# Minibinder variants against a ChlI/MoxR AAA lid domain-containing protein

Target sequence: MAAVHLEEKVLDYVVELGFATREPTAYGMEDLEDLIEFGTSPRATIFLARTSRARAYVQGRDFVMPDDVKAMAPLVLRHRLRTTYEADARGIDADEIMRRVLAAVPAP

Starting binder sequence: SDREEALAKIEKEVKVAISSRDQRKALQKEQKNDPELDPDSEEYKQLAKLFKKMGKQQEKILKEKLEERRRIQ

Predicted starting complex, target first:
């Protein structure tokens, strides 16, 4: 996995996804502020970076593309963010929150 | 008016810049204090390096935004 290159702009995108779960109003997602109790952590960032490298490797590449991050982010992050009681009451789960985050955060 | 629009825009940009800096600082502290993370792993090192670079850029951007706001006010 260390042989698969993760360019700084792509790692920045991974970090920005985490920022969006922690402060969604900064990304124009004011409606999510009451729906996320705990955003993601550096563990989530590191794990997403690792799994994105693994995806690139399996696909025969020696570099990570933004599409690798987009494919892995819902799978990794659904387990690493916590929804609020309001989100539960409204039937809004972590998968829906991740769909909105991915739509709002521009990829490199 | 153009002045009112410029002021509203720069106030939002300043708030975003401050929030981004504070989030980066919080995440840096979390990374350093997490006993389950391996400081010798490649991803840990890359993330630590990115946060350092991000901090320098964020400081420069925030300074520029505060100067711009001062000129409009």
């Amino acid at each position: 996995m260390a042989a698969v290159h993760l360019e700084e702009k792509v790692l920045d995108y991974v970090v920005e996804l985490g920022f969006a779960t922690r402060e969604p109003t900064a990304y124009g997602m004011e409606d999510l502020e009451d729906l996320i109790e705990f955003g993601t952590s550096p563990r989530a960032t590191i794990f997403l970076a690792r799994t994105s490298r693994a995806r690139a490797y399996v696909q025969g590449r020696d570099f990570v593309m933004p599409d690798d991050v987009k494919a892995m982010a819902p799978l990794v992050l659904r387990h690493r963010l916590r929804t609020t009681y309001e989100a539960d009451a409204r039937g809004i789960d972590a998968d829906e929150i991740m769909r909105r985050v991915l739509a709002a955060v521009p990829a490199p | 008016s153009d002045r009112e629009e410029a002021l509203a825009k720069i106030e939002k940009e300043v708030k975003v810049a401050i929030s981004s800096r504070d989030q980066r600082k919080a995440l840096q502290k979390e990374q350093k204090n997490d006993p389950e993370l391996d400081p010798d792993s490649e991803e840990y090192k890359q993330l630590a390096k990115l946060f350092k670079k991000m901090g320098k850029q964020q400081e420069k951007i925030l300074k520029e935004k505060l100067e711009e706001r001062r000129r409009i006010q």

All structures and binding outcomes here are computed predictions, and none is measured in an assay.

## Leucine 37 to aspartate

Leu37, in the binder's loop, rests against target Arg43 and Ile46. With aspartate in place, the binder is predicted to bind worse, so the start remains the working design. No reliable pose emerges; a charge probably suits Ile46 poorly.

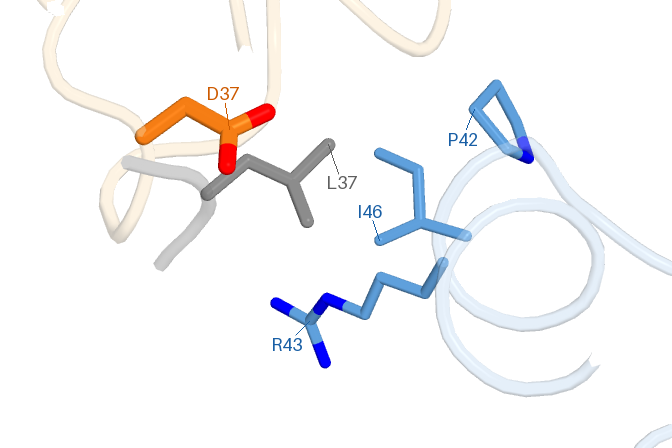
Leucine 37 to aspartate, with the old side chain gray, the new one orange, and target Pro42, Arg43 and Ile46 blue. These views use one predicted model apiece and draw its polar contacts as dashes; the text goes by what most predictions agree on, which may be fewer bonds.

## Arginine 24 to lysine

Binder Arg24, in helix 1, only grazes target Phe19. Putting lysine there loosens the modelled grip, and the swap is dropped. The mutant's placement is uncertain, and so faint a contact does not explain the loss.

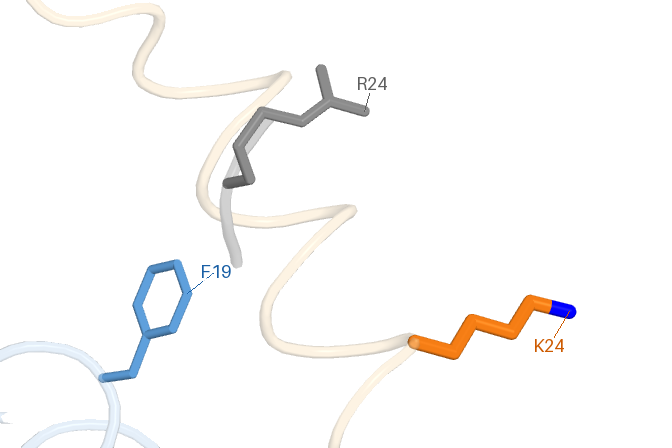
Arginine 24 to lysine, beside target Phe19.

## Leucine 37 to alanine

Alanine shortens the binder leucine lying on target Arg43 and Ile46. This is expected to lower affinity, so Leu37 stays. No dependable complex forms. Since alanine and aspartate both lose, the site probably needs nonpolar bulk.

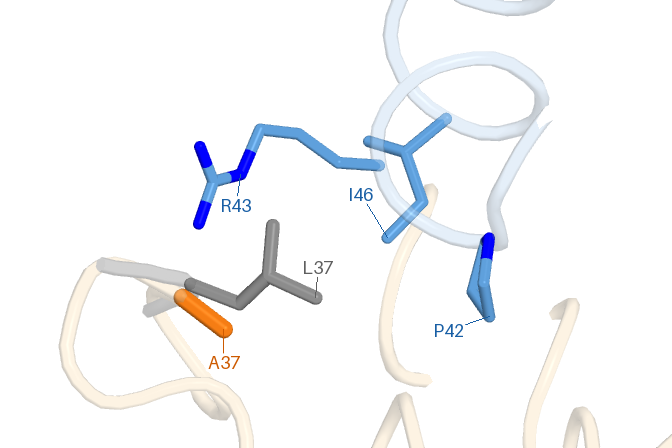
Leucine 37 to alanine, near target Pro42, Arg43 and Ile46.

## Leucine 27 to phenylalanine, phenylalanine 51 to tyrosine

Binder Leu27, in helix 1, touches target Phe19, Arg22 and Pro42, while binder Phe51, in helix 2, skims target Val15. Together the swaps raise predicted affinity greatly, and both enter the working design.

Phe27 additionally reaches target Thr40 and Ser41, and Tyr51 settles against Val15. Binder Lys12 and Val16 pick up target Glu30 and Ala26, respectively. Fuller packing may explain the gain, but neither swap can be credited alone.

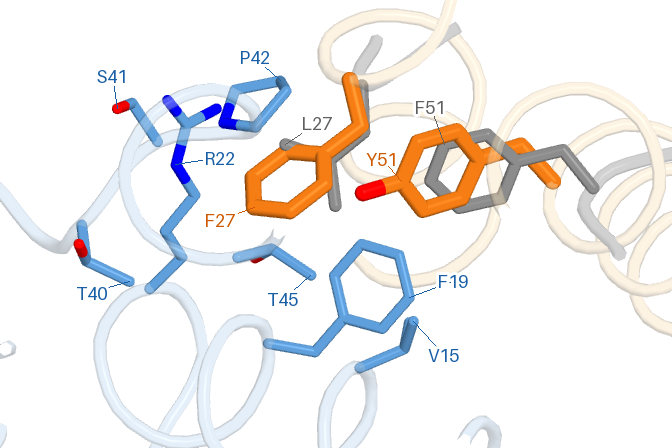
Leucine 27 to phenylalanine and phenylalanine 51 to tyrosine, with target Val15, Phe19, Arg22 and Pro42.

## Arginine 24 to proline, phenylalanine 27 to serine

Binder Arg24 now contacts target Glu16, Phe19, Glu23 and Tyr27, and binder Phe27 covers the patch around target Pro42. The mutant is predicted to bind far worse and is discarded. Its pose is unresolved; proline may disrupt helix 1, while serine gives up nonpolar surface.

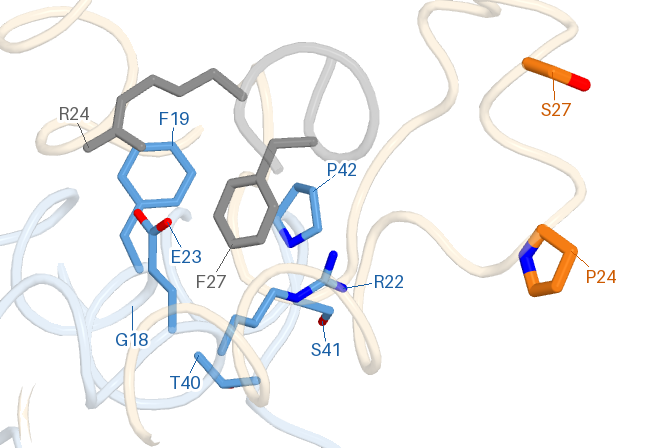
Arginine 24 to proline and phenylalanine 27 to serine, near target Phe19, Arg22, Glu23 and Pro42.

## Valine 16 to threonine, glutamate 43 to tryptophan

In the binder, Val16 of helix 1 touches target Ala26, and Glu43 of helix 2 forms salt bridges with target Arg50 and Arg53. These swaps sharply loosen the computed grip, and neither is kept. No reliable pose remains, possibly because charge pairing is lost.

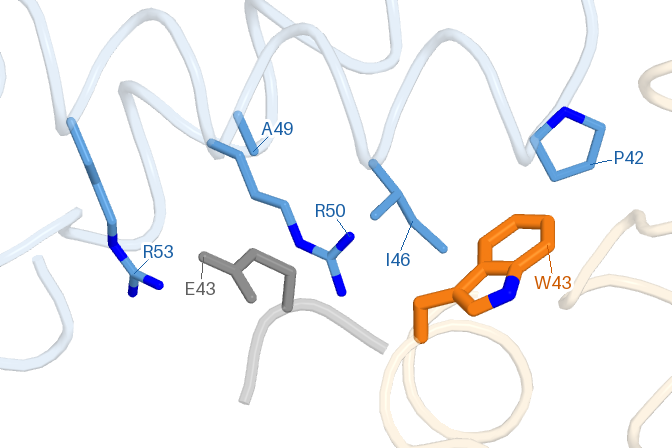
Glutamate 43 to tryptophan, near target Ile46, Arg50 and Arg53.

## Methionine 54 to lysine

Binder Met54, in helix 2, lies against target Asp12 and Val15. In silico, lysine should raise affinity, and it joins the working design.

Lys54 forms salt bridges with target Asp12 and Glu16 and touches Val15 and Phe19, although binder Ser20 and Arg24 release target Glu23. Lysine likely fits because its hydrocarbon stem preserves methionine-like packing while its positive tip complements two acids one helical turn apart.

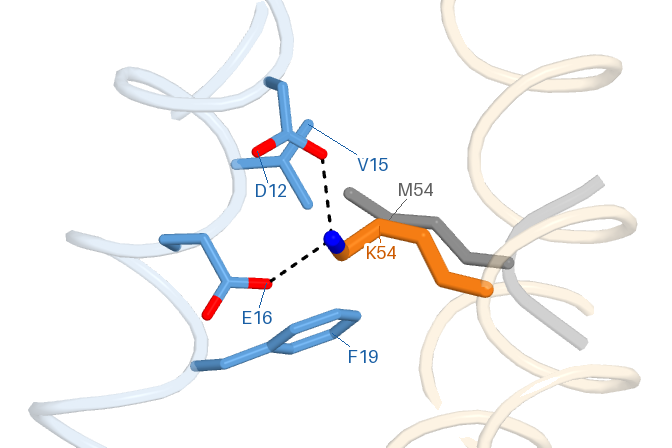
Methionine 54 to lysine, with target Asp12, Val15, Glu16 and Phe19.

## Valine 16 to phenylalanine, aspartate 34 to glutamate

Binder Val16 meets target Thr25 and Ala26, and Asp34, in the binder's loop, pairs with target Arg43. Predicted affinity falls far below that of the working design, which stands. The mutant cannot be placed reliably; the ring may crowd its site, or the longer acid may misalign the salt bridge.

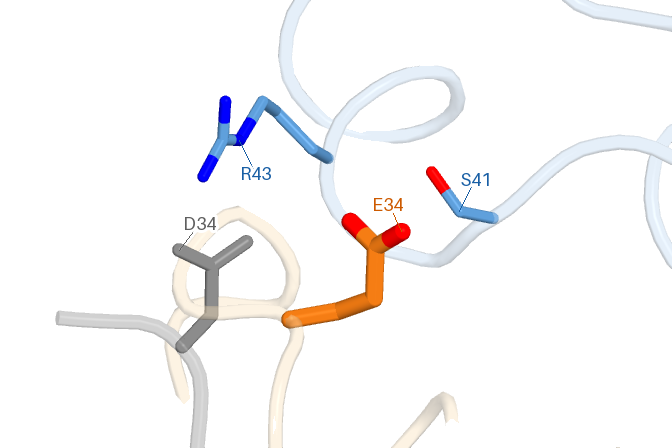
Aspartate 34 to glutamate, beside target Ser41 and Arg43.

## Aspartate 34 to glutamate, glutamate 43 to leucine

Binder Asp34 and Glu43 pair with target Arg43 and Arg53, respectively. With both replaced, modelled binding is far worse, and the originals stay. No clear pose appears, perhaps because two charge pairs are disturbed at once.

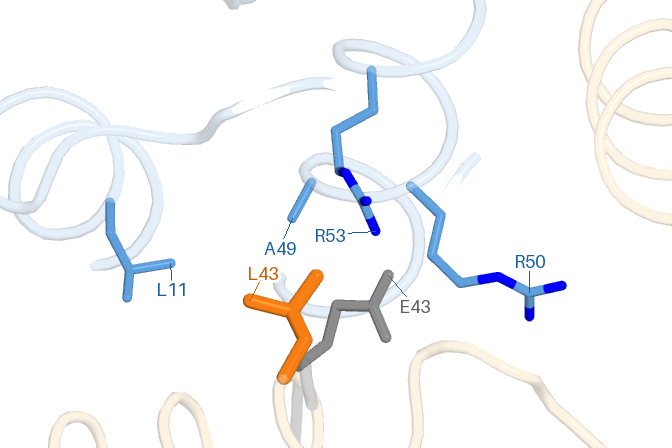
Glutamate 43 to leucine, near target Ala49, Arg50 and Arg53.

## Aspartate 34 to tyrosine

Only binder Asp34, the salt-bridge partner of target Arg43, changes here. Tyrosine greatly weakens the predicted grip and is rejected. It hydrogen-bonds to target Ser41 and leans on Pro42 and Arg43, but the salt bridge disappears and binder Leu37 leaves Arg43. Charge seems to matter more here than added surface.

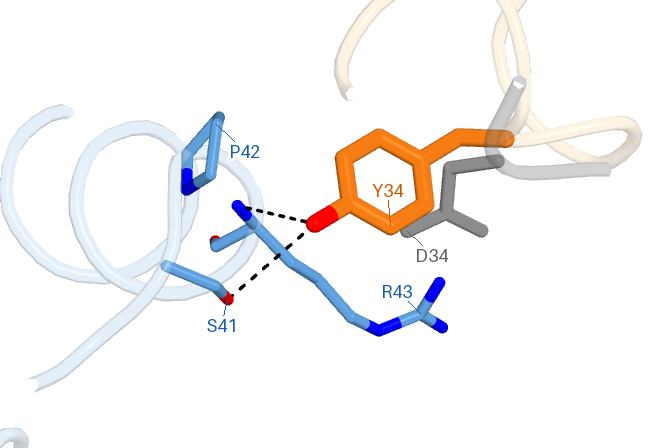
Aspartate 34 to tyrosine, with target Ser41, Pro42 and Arg43.

## Glutamate 36 to tryptophan, leucine 50 to lysine

Binder loop residue Glu36 touches target Arg43, and binder Leu50, in helix 2, covers target Leu11, Asp12 and Val15. The pair is expected to lower affinity steeply and is set aside. The pose is uncertain; loop crowding or a charge against nonpolar residues could be responsible.

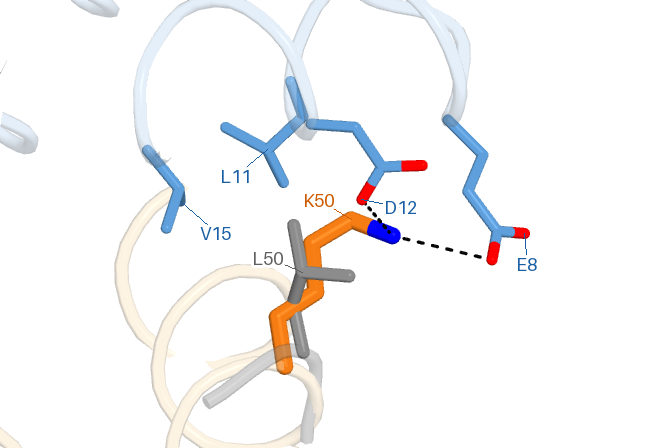
Leucine 50 to lysine, near target Glu8, Leu11, Asp12 and Val15.

## Serine 19 to proline, lysine 53 to arginine

In the binder, Ser19 of helix 1 hydrogen-bonds to target Glu23, and Lys53 of helix 2 pairs with target Glu8. Against the working design, computed affinity drops sharply, so neither swap stays. No trustworthy pose results. Proline removes the hydroxyl and may bend the helix, though its effect is not isolated.

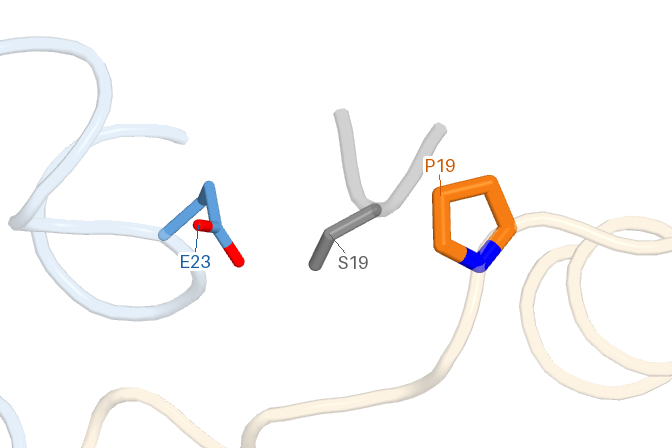
Serine 19 to proline, beside target Glu23.

## Arginine 24 to serine

Binder Arg24 bridges to target Glu16 and contacts target Phe19 and Tyr27. With serine in place, predicted binding is about the same, and Arg24 is retained. Ser24 keeps only the Phe19 contact. New hydrogen bonds, from binder Tyr51 to target Thr45 and binder Lys54 to target Tyr27, may compensate.

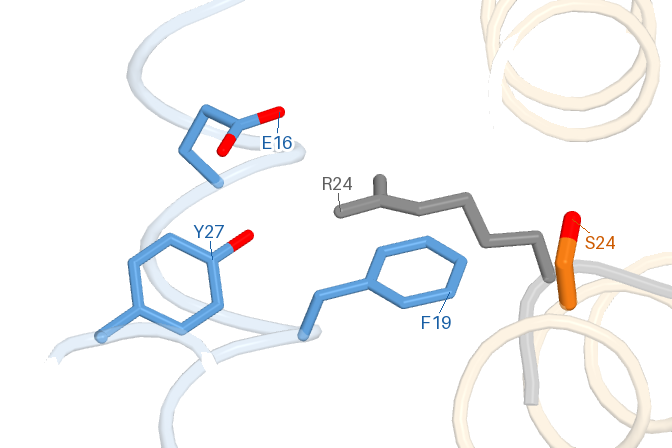
Arginine 24 to serine, with target Glu16, Phe19 and Tyr27.

## Valine 16 to phenylalanine, glutamate 43 to tryptophan

Binder Val16 sits on target Thr25 and Ala26, and binder Glu43 engages target Arg50 and Arg53. Adding both rings loosens the modelled grip greatly, and the mutant is dropped. The binder shifts: Phe16 meets target Arg22 and Glu33, and Trp43 meets target Leu6, Ala49, Arg50 and Arg53. The bulk probably cannot fit the earlier arrangement.

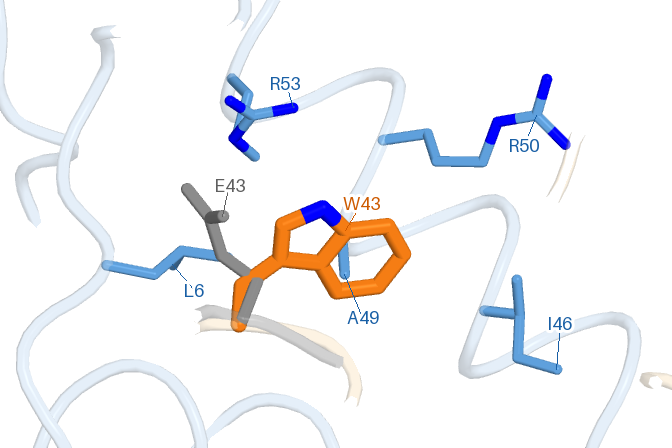
Glutamate 43 to tryptophan, with target Leu6, Ala49, Arg50 and Arg53.

## Lysine 12 to methionine, phenylalanine 27 to leucine

Binder Lys12, in helix 1, pairs with target Glu30, and binder Phe27 touches target Phe19, Arg22, Ser41 and Pro42. In silico, these swaps should raise affinity greatly, and both pass into the working design.

Met12 has no lasting target contact, and the restored Leu27 holds Arg22 and Pro42. Binder Gln23, Glu43 and Leu47 gain packing against target Phe19, Ile46 and Pro42, respectively. The smaller leucine may let its neighbours settle, but the contacts do not clearly explain the gain or show which swap supplies it.

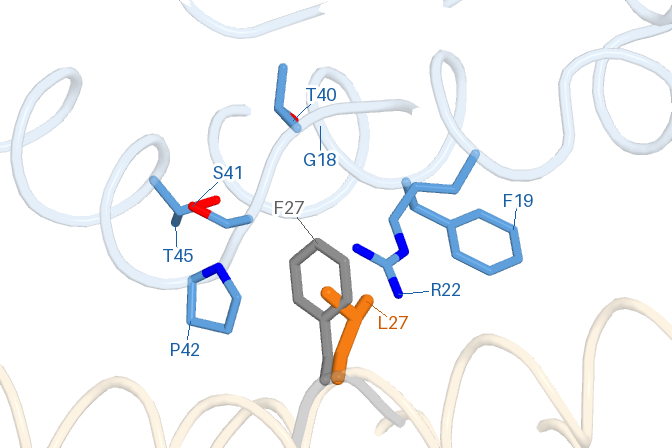
Phenylalanine 27 to leucine, near target Phe19, Arg22, Ser41 and Pro42.

## Valine 16 to isoleucine, aspartate 34 to glutamate

Binder Val16 still touches target Thr25 and Ala26, and binder Asp34 pairs with target Arg43. Enlarging each by one carbon lowers predicted affinity severely, leaving the working design unchanged. As with every mutant carrying Glu34, no reliable pose emerges. That suggests the acid's length matters, although it is never tested alone.

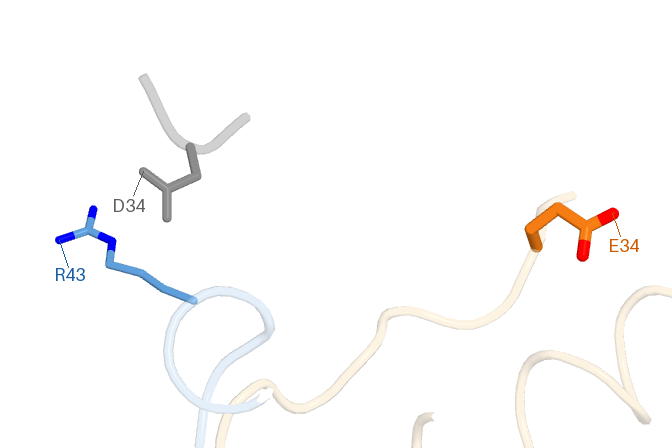
Aspartate 34 to glutamate, beside target Arg43.

## Valine 16 to leucine, lysine 53 to histidine

Binder Val16 lies on target Thr25 and Ala26, and binder Lys53 bridges to target Glu8. The mutant is expected to bind about equally well and is not adopted. Leu16 adds target Glu23, as does binder Ser20, while His53 finds no steady partner. The gains and the loss may cancel.

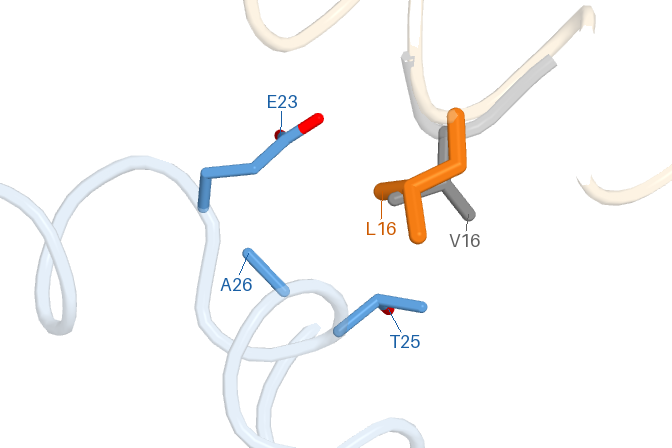
Valine 16 to leucine, with target Glu23, Thr25 and Ala26.

## Arginine 24 to histidine, leucine 50 to lysine

Binder Arg24 contacts target Glu16 and Phe19, and binder Leu50 covers target Leu11, Asp12 and Val15. Grafting in these swaps loosens the predicted grip, so both are dropped. His24 keeps only Phe19. Lys50 retains leucine's partners and bridges to target Glu8 and Asp12, but binder Lys53 loses Glu8. The new charge pairs may merely replace old ones while making a nonpolar contact less favorable.

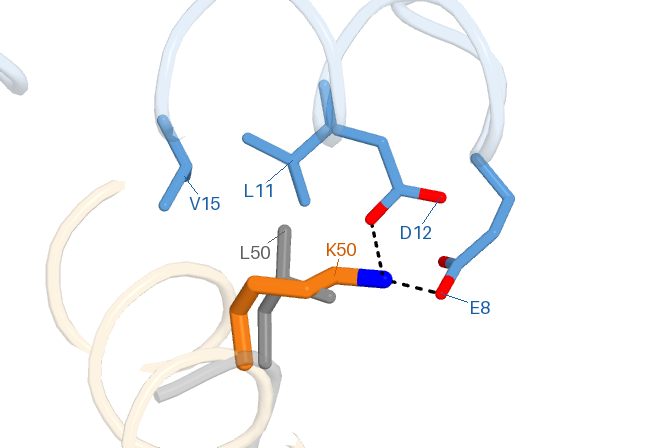
Leucine 50 to lysine, with target Glu8, Leu11, Asp12 and Val15.

## Tyrosine 51 to tryptophan, lysine 54 to arginine

Binder Tyr51 touches target Val15 and Pro42, and binder Lys54 pairs with target Asp12 and Glu16. In silico, the larger residues should cut affinity sharply, and neither is kept. Arg54 preserves both bridges, while Trp51 trades Pro42 for target Phe19. Binder Ser19, Gln23 and Arg24 each lose a polar contact, suggesting that the added bulk disturbs helix 1.

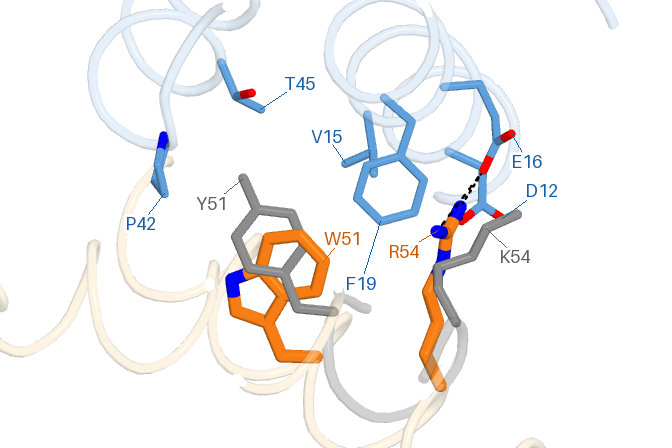
Tyrosine 51 to tryptophan and lysine 54 to arginine, with target Asp12, Val15, Glu16, Phe19 and Pro42.

## What the predictions favor

The best design overall is: SDREEALAKIEMEVKVAISSRDQRKALQKEQKNDPELDPDSEEYKQLAKLYKKKGKQQEKILKEKLEERRRIQ

It carries lysine 12 to methionine, phenylalanine 51 to tyrosine and methionine 54 to lysine, and is predicted to bind far better than the start.

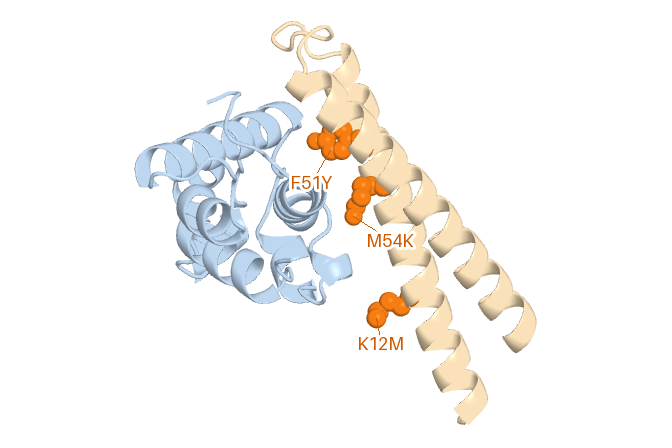
The whole final complex, with the target pale blue, the binder pale orange and side chains that differ from the start as orange spheres.

The predictions favor a nonpolar centre flanked by complementary charges. Binder Leu27, Leu37, Leu47, Leu50 and Tyr51 cover the target surface around Leu11, Val15, Pro42 and Ile46. Binder acids Glu30, Asp34 and Glu43 meet target Arg22, Arg43 and Arg50, with the short aspartate preferred at 34. Binder Lys53 and Lys54 face target Glu8, Asp12 and Glu16, and Lys54 is the only gain traced to a single swap.

Along binder helix 1, Ser19 and Gln23 supply hydrogen bonds, and position 16 appears to suit valine or leucine. Position 24 follows no simple rule, tolerating serine in one design but not lysine in another.

The predictions argue against shrinking binder Leu37 or replacing Asp34. With less certainty, because the swaps come in pairs, they also disfavor proline in helix 1, lysine at 50, loss of the acid at 43, and bulkier rings at 16, 36 or 51.